Nanobody mutants against a bacterial methyltransferase type 11 domain-containing protein

Target sequence: MREAIVDYVKWALEHFSYEEPILDTCAGWEPNYYQPLFPGKRYIKQDMQEFDPPCIDILCDITDMKPVSDKSIGLVLNLESLEHIPYPQKAIDEIYRVLKPEGLLILTTVMHFKIHHAPKDYWRFTPEGIELLLRRFKILDCSLEGDLKRPKGIWVIAQKTSQPEEWGKLPVLRVVKSDDRFSEKMKRRMKRIIPKKNKK

Starting nanobody, numbered sequentially along the chain: EVQLVESGGGLVQPGGSLRLSCAASGRTYWIGATGWFRQAPGQEREFVALIILGNGKIDYSDSAKGRFTISRDNAKNTVYLQMNSLKPEDTGVYFCAAVSIFPDDEDYWGQGTQVTVSS

Predicted structure:
Amino acid sequence: MREAIVDYVKWALEHFSYEEPILDTCAGWEPNYYQPLFPGKRYIKQDMQEFDPPCIDILCDITDMKPVSDKSIGLVLNLESLEHIPYPQKAIDEIYRVLKPEGLLILTTVMHFKIHHAPKDYWRFTPEGIELLLRRFKILDCSLEGDLKRPKGIWVIAQKTSQPEEWGKLPVLRVVKSDDRFSEKMKRRMKRIIPKKNKK
Amino acid sequence: EVQLVESGGGLVQPGGSLRLSCAASGRTYWIGATGWFRQAPGQEREFVALIILGNGKIDYSDSAKGRFTISRDNAKNTVYLQMNSLKPEDTGVYFCAAVSIFPDDEDYWGQGTQVTVSS
Repeated sequence: MREAIVDYVKWALEHFSYEEPILDTCAGWEPNYYQPLFPGKRYIKQDMQEFDPPCIDILCDITDMKPVSDKSIGLVLNLESLEHIPYPQKAIDEIYRVLKPEGLLILTTVMHFKIHHAPKDYWRFTPEGIELLLRRFKILDCSLEGDLKRPKGIWVIAQKTSQPEEWGKLPVLRVVKSDDRFSEKMKRRMKRIIPKKNKK
Repeated sequence: EVQLVESGGGLVQPGGSLRLSCAASGRTYWIGATGWFRQAPGQEREFVALIILGNGKIDYSDSAKGRFTISRDNAKNTVYLQMNSLKPEDTGVYFCAAVSIFPDDEDYWGQGTQVTVSS
């Protein structure tokens, strides 16, 4: 578990409204570091496998969540899981189905990250890859962890809205958990640009 | 493939205010920073202010500090320069510029907007 992901979820809860219940998809085994962020809320854990000790509320495939009704979930969490799902578009389509109108998705995944087991490692997503998967959502935030060209993680907040003209568009990309060197390099570059001939 | 269009220039008396706008269009999500430069007749183009679009960090020239404020409206793909307490030495053409997060990409410039501070 990465503390940076917990921090992102905290930030999202401070900046965006959500309703209960919360569905934590691909929740995994204990300890769950996200449920404490929702004290007193109806929090449902989904995974395709059970663990020891048992900790999963809904046992199903995220690409076919039959036990979860249409338009029943206020907030979906899909954290550090999408790269391990063999059919990520089917998972996103199921997330869309179960979300209430105006329901919120918090999704995190990796890009510039070592190959890892859990249990298989299928995908690395770019921001434009995420944009394509989320074509039916309003994308409220897209944050790049660490570096703009080689981000470790890509973190997204998306909303199931009734306004299709807003769907499937990346916002201005944020950079988070970067050191000051990136900002200083960008400032120096901006101050030193030499314009080509003014009439170009 | 980013295009920048400045607006909001004009003639103003000393002590007055103007708000410049820089509207961006095209593939704007790769813009790393947007800034303002100015050029008086016979002078070199000089830095005024910048904002890093991804994190909102700002820097100003010494002449702009305390009088000018740069800001952004990401929903409109627009960056603003609020200029207060204007002086005749602020007269010049104000240019919006943008740089991509990719260092090999072109720098983008607007055509400029005239600001004249005169009695």

All structures and binding effects described here are computed predictions, and none has been measured.

The first mutant is F102->I/D107->H, in the binder's CDR3. F102 packs against target K149, while D107 forms a salt bridge with target R189 and rests on I193. Carrying these mutations, the modelled complex appears more stable than the starting one, and this mutant becomes the reference. I102 and H107 keep the packing contacts. The salt bridge goes, but the backbones of binder D104 and E106 now hydrogen bond to R189, which may compensate.

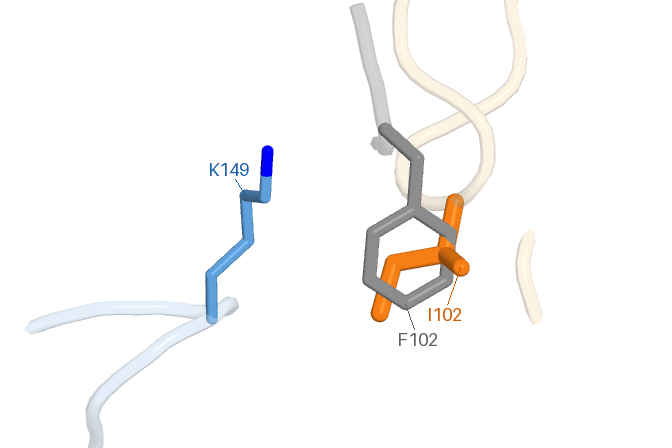
F102->I beside target K149, with the old side chain in gray, the new one in orange and target residues in blue. Each close-up shows one of several predicted models, with close polar atoms joined by dashes; some don't hold up in repeat predictions, and the text doesn't count them.

L53->K/D59->N changes CDR2, where L53 packs on target V172, and D59 lies against target K187 and pairs with K191. Predicted binding is down against the reference. The mutant has no reliable pose from which to read contacts. It puts a charge on a hydrophobic contact and removes an acid that faces lysines, and either could be costly.

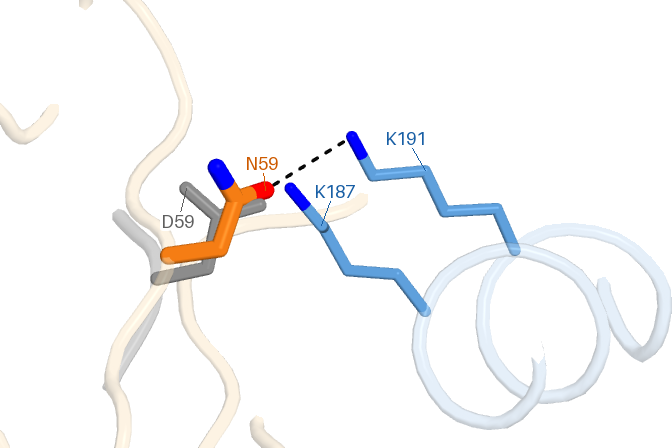
D59->N with target K187 and K191.

G54->A/E106->T alters CDR2 and CDR3. G54 makes a backbone-to-backbone hydrogen bond with V175 on a target strand, and the E106 backbone bonds to target R189. The predicted effect on binding is favorable, and both mutations enter the reference. Both bonds survive, although binder D104 loses its own to R189. A54 also packs against target L148, R174, V175 and F182. Its methyl group plausibly fills space that glycine leaves empty, though T106 may contribute too.

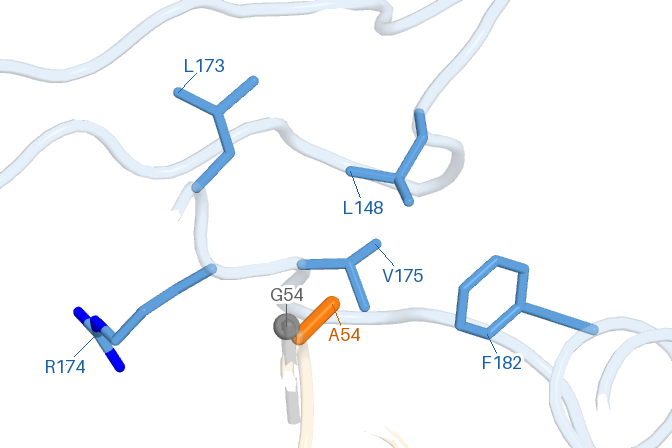
G54->A among target L148, L173, R174, V175 and F182.

T34->M/G35->F replaces two CDR1 residues that only graze target M190. The modelled complex appears far less stable than the reference, and no pose can be trusted. Both side chains grow, so crowding against the target helix or within the nanobody itself is a possible cause.

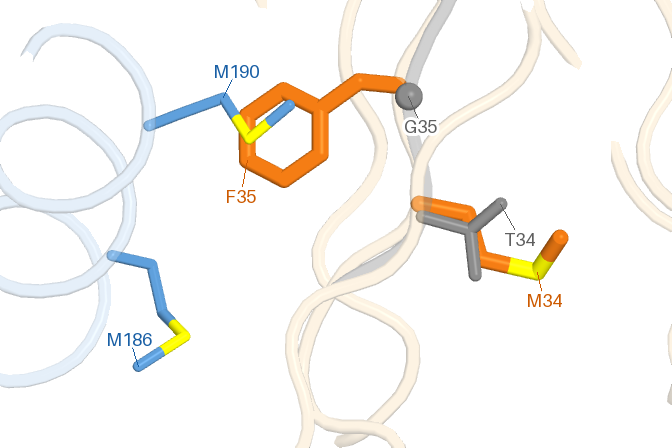
T34->M/G35->F near target M186 and M190.

I52->E/A54->V is in CDR2. I52 lies along a target helix at F182, S183, M186 and K187, and A54 sits between target F182 and the strand at V175. Predicted binding falls far below the reference. The placement of the binder is uncertain. Glutamate seems a poor fit for the largely nonpolar surface under I52, but the branched valine may share the blame.

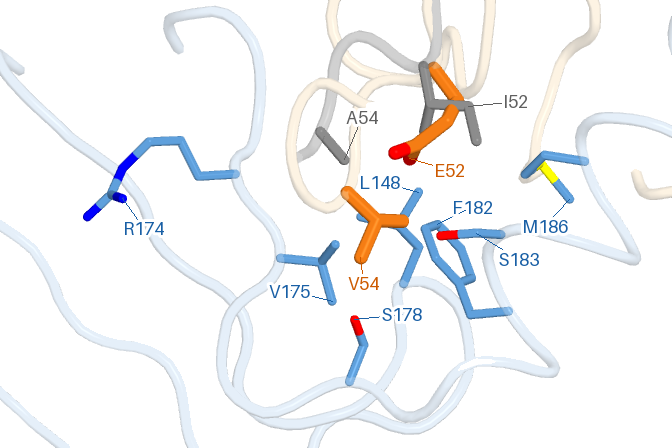
I52->E/A54->V, laid onto the earlier design's pose, with target L148, R174, V175, F182, S183 and M186.

R27->Y/I101->T changes a CDR1 arginine that forms a salt bridge with target E128, and a CDR3 isoleucine that packs on target L148, K149 and M186. The effect on computed binding is detrimental. Y27 finds no lasting contact, and T101 keeps L148 and M186 but lets go of K149. The lost charge pair and the smaller, more polar threonine probably outweigh a new salt bridge from binder D105 to target R189.

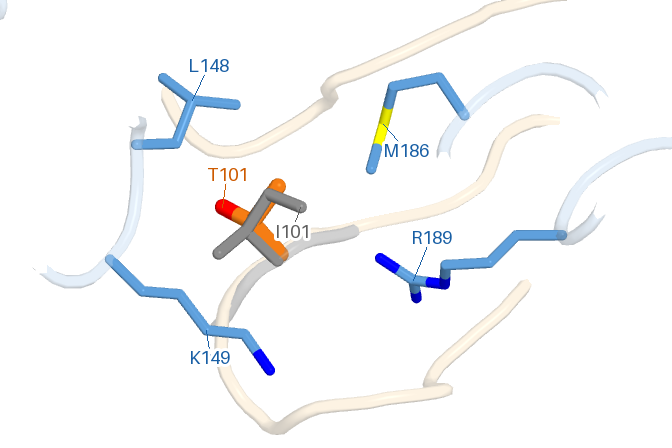
I101->T with target L148, K149, M186 and R189.

A54->N, on its own, replaces the CDR2 alanine that touches target L148, R174, V175 and F182. The complex is predicted to be less stable than the reference. N54 hydrogen bonds to the backbone of target L173 and still touches F182, but the other packing and the backbone bond to V175 disappear. In this background, the new bond seems a poor trade for close contact with the strand.

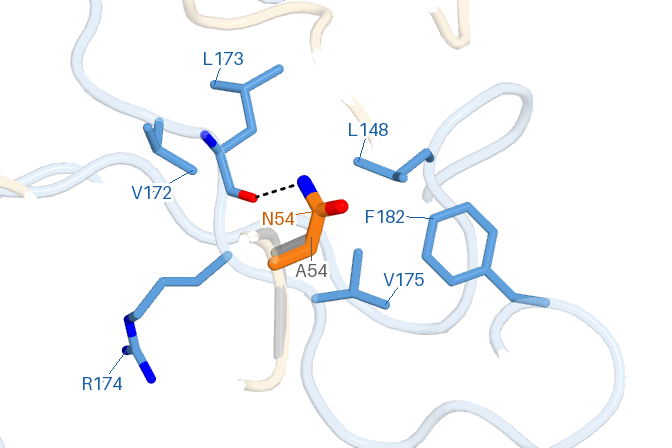
A54->N with target L148, V172, L173, R174, V175 and F182.

Y29->E/V99->D introduces acids in CDR1 and CDR3. Y29 hydrogen bonds to target E128 and packs on it, L170 and L173, while V99 packs on target R189, M190 and I193. Predicted binding is sharply down from the reference, with no dependable pose. E29 would give up the aromatic packing and bring a negative charge next to E128, a likely penalty, although this mutant cannot separate it from the effect of D99.

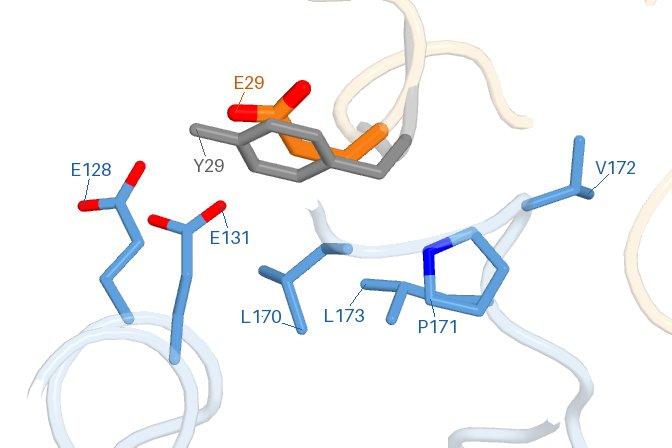
Y29->E, laid onto the earlier design's pose, with target E128, E131, L170, P171, V172 and L173.

A54->L/D105->E enlarges the CDR2 residue beside target V175 and F182 and lengthens a CDR3 acid that just brushes target R189. The predicted effect on binding is strongly detrimental. The model settles on no clear pose. Leucine may be too bulky to fit between strand and helix, and it is the more drastic change, but E105 is not tested alone.

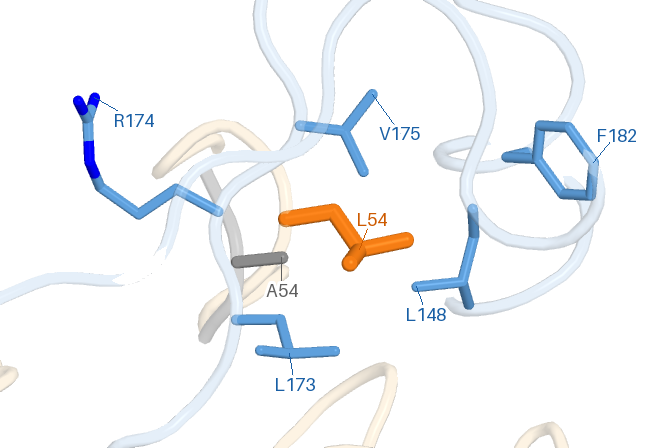
A54->L with target L148, L173, R174, V175 and F182.

I101->P changes only the CDR3 residue that packs on target L148, K149 and M186. With it, the modelled complex appears more stable, and the mutant becomes the reference. P101 itself keeps just L148. Elsewhere, binder D105 gains a salt bridge with target R189 and W30 reaches target E128, while binder D104 loses a salt bridge with target K149, and I52 and A54 lose some packing. Proline restricts the backbone, so the gain may come from holding CDR3 in a suitable shape.

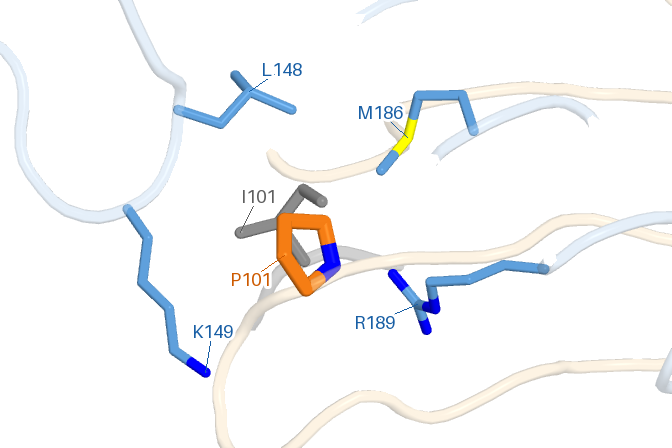
I101->P with target L148, K149, M186 and R189.

R27->L/S100->N replaces the CDR1 partner of target E128 and a CDR3 serine in slight contact with target R189. Predicted binding drops far below the reference. L27 only skims target V172, N100 holds no steady contact, and binder W30 leaves E128. New contacts, including a backbone bond from binder Y29 to target L173, do not make up for this. Both mutants lacking R27 fare worse, which suggests its salt bridge matters, though each carries a second mutation.

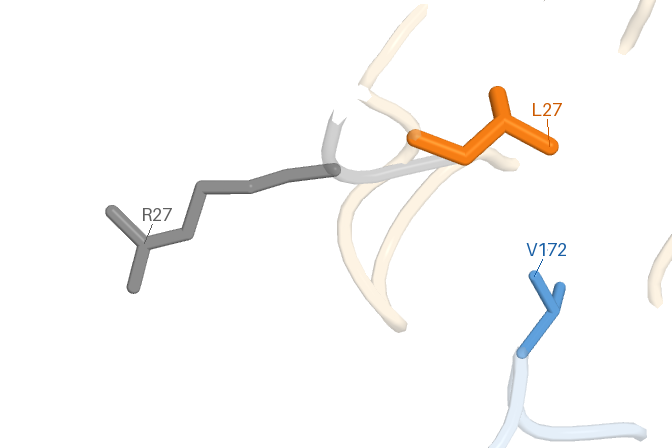
R27->L near target V172, with the old binder laid onto the new pose.

A54->Q swaps the CDR2 alanine that now packs on target R174, V175 and F182 and bonds to the V175 backbone. The computed effect on binding is strongly unfavorable. Q54 touches the same residues, but the backbone bond is lost, and a new salt bridge from binder K57 to target D180 does not rescue the mutant. The longer side chain probably pushes CDR2 away from the strand.

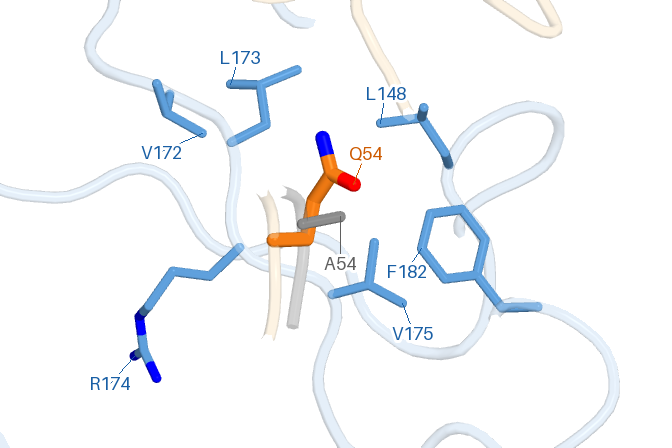
A54->Q with target L148, V172, L173, R174, V175 and F182.

A54->N/V99->D combines two mutations seen before, now with P101 present. A54 sits against the target strand and F182, and V99 against target R189, M190 and I193. The complex is predicted to be more stable than the reference, and both mutations are carried forward. This time N54 bonds to the target L173 backbone while keeping the V175 bond and alanine's packing. D99 gives up M190 and I193 for a salt bridge with R189, and binder A33 picks up M190. The added polar bonds may explain the gain, but neither mutation can be credited alone. Their earlier results show how much context can matter, and point to E29 as the likelier problem in Y29->E/V99->D.

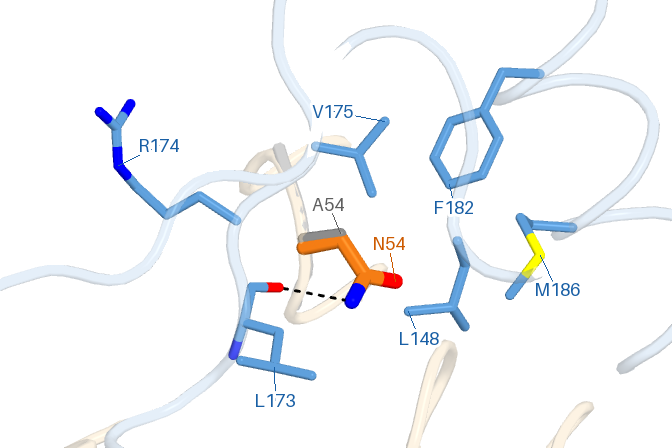
A54->N among target L148, L173, R174, V175, F182 and M186.

N54->V removes the CDR2 amide that bonds to the backbone of target L173 and packs on R174, V175 and F182. Predicted binding is down against the reference. V54 keeps that packing and the backbone bond to V175, and it touches L173 but cannot hydrogen bond through its side chain. This suggests the amide's bond is useful once the loop is seated against the strand.

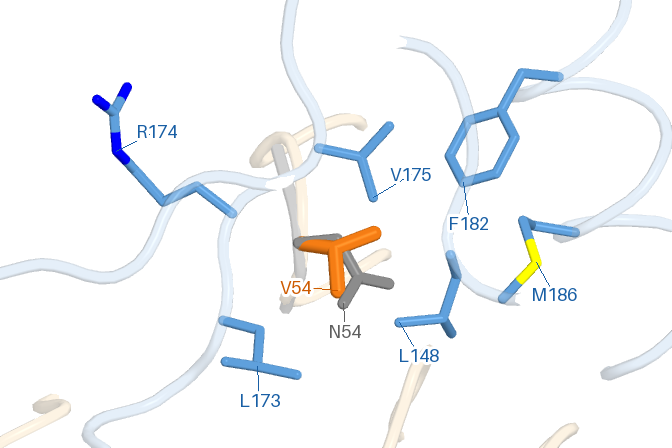
N54->V with target L148, L173, R174, V175, F182 and M186.

T34->L/N54->Y changes the CDR1 threonine at the edge of target M190 and the CDR2 asparagine bonded to target L173 and V175. The effect on predicted binding is severely detrimental. L34 still hardly reaches M190. Y54 spreads onto target S183 and M186 but loses both hydrogen bonds, and binder I52, D59 and N74 each lose some packing. The ring probably displaces CDR2, although L34 may also do harm.

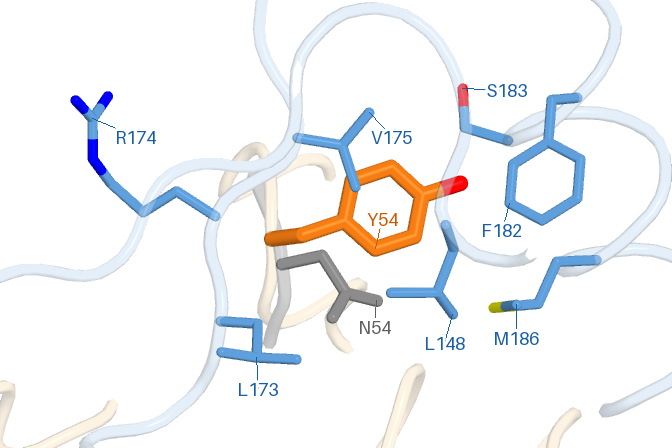
N54->Y with target L148, L173, R174, V175, F182, S183 and M186.

P101->S/I102->V shrinks neighboring CDR3 residues. P101 now packs on target L148, M186 and R189, and I102 on target L148 and K149. The modelled complex appears less stable than the reference. S101 touches L148 and K149 but no longer the helix, and V102 keeps only K149. Reduced nonpolar contact and a looser loop are both plausible reasons.

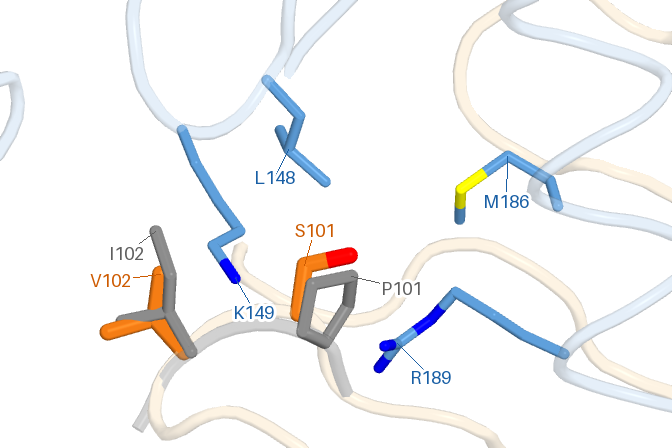
P101->S/I102->V with target L148, K149, M186 and R189.

The best design overall is the reference set by A54->N/V99->D. It differs from the start by G54->N/V99->D/I101->P/F102->I/E106->T/D107->H and is predicted to bind far better, with a confidently modelled interface.

Final sequence: EVQLVESGGGLVQPGGSLRLSCAASGRTYWIGATGWFRQAPGQEREFVALIILNNGKIDYSDSAKGRFTISRDNAKNTVYLQMNSLKPEDTGVYFCAADSPIPDDTHYWGQGTQVTVSS

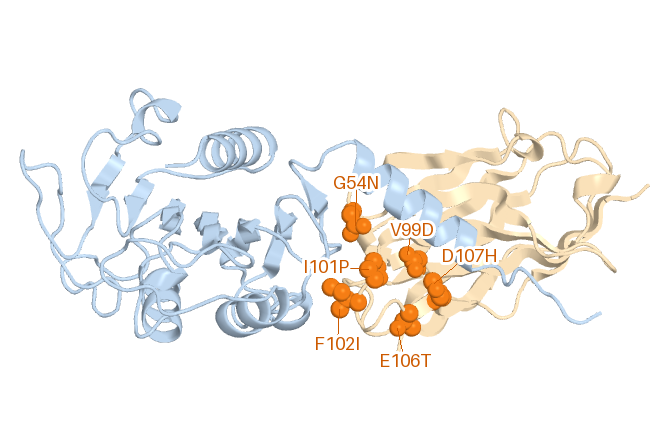
The whole final complex, with the target in pale blue, the binder in pale orange and side chains that differ from the start as orange spheres.

The predictions favor a binder that covers the target's helical face from F182 to I193 with mostly nonpolar side chains, here I52, L50 and the framework residues F37, F47 and W109, and that meets its basic residues with acids. Binder D59 pairs with target K191, and D99 and D105 with target R189. Near target E128 and L173, they favor keeping binder R27 and the aromatics Y29 and W30. In CDR3, proline at 101 and isoleucine at 102 suit the target's L148 and K149 loop.

Binder position 54 is the best explored. The favored residue is compact and preserves the backbone bond to target V175: alanine, or asparagine where it can keep that bond and also reach the L173 backbone. The predictions argue against long or bulky side chains there. Less firmly, because the mutations come in pairs, they also argue against enlarging binder residues 34 and 35, putting a charge at 29, 52 or 53, and removing the charge at 27 or 59.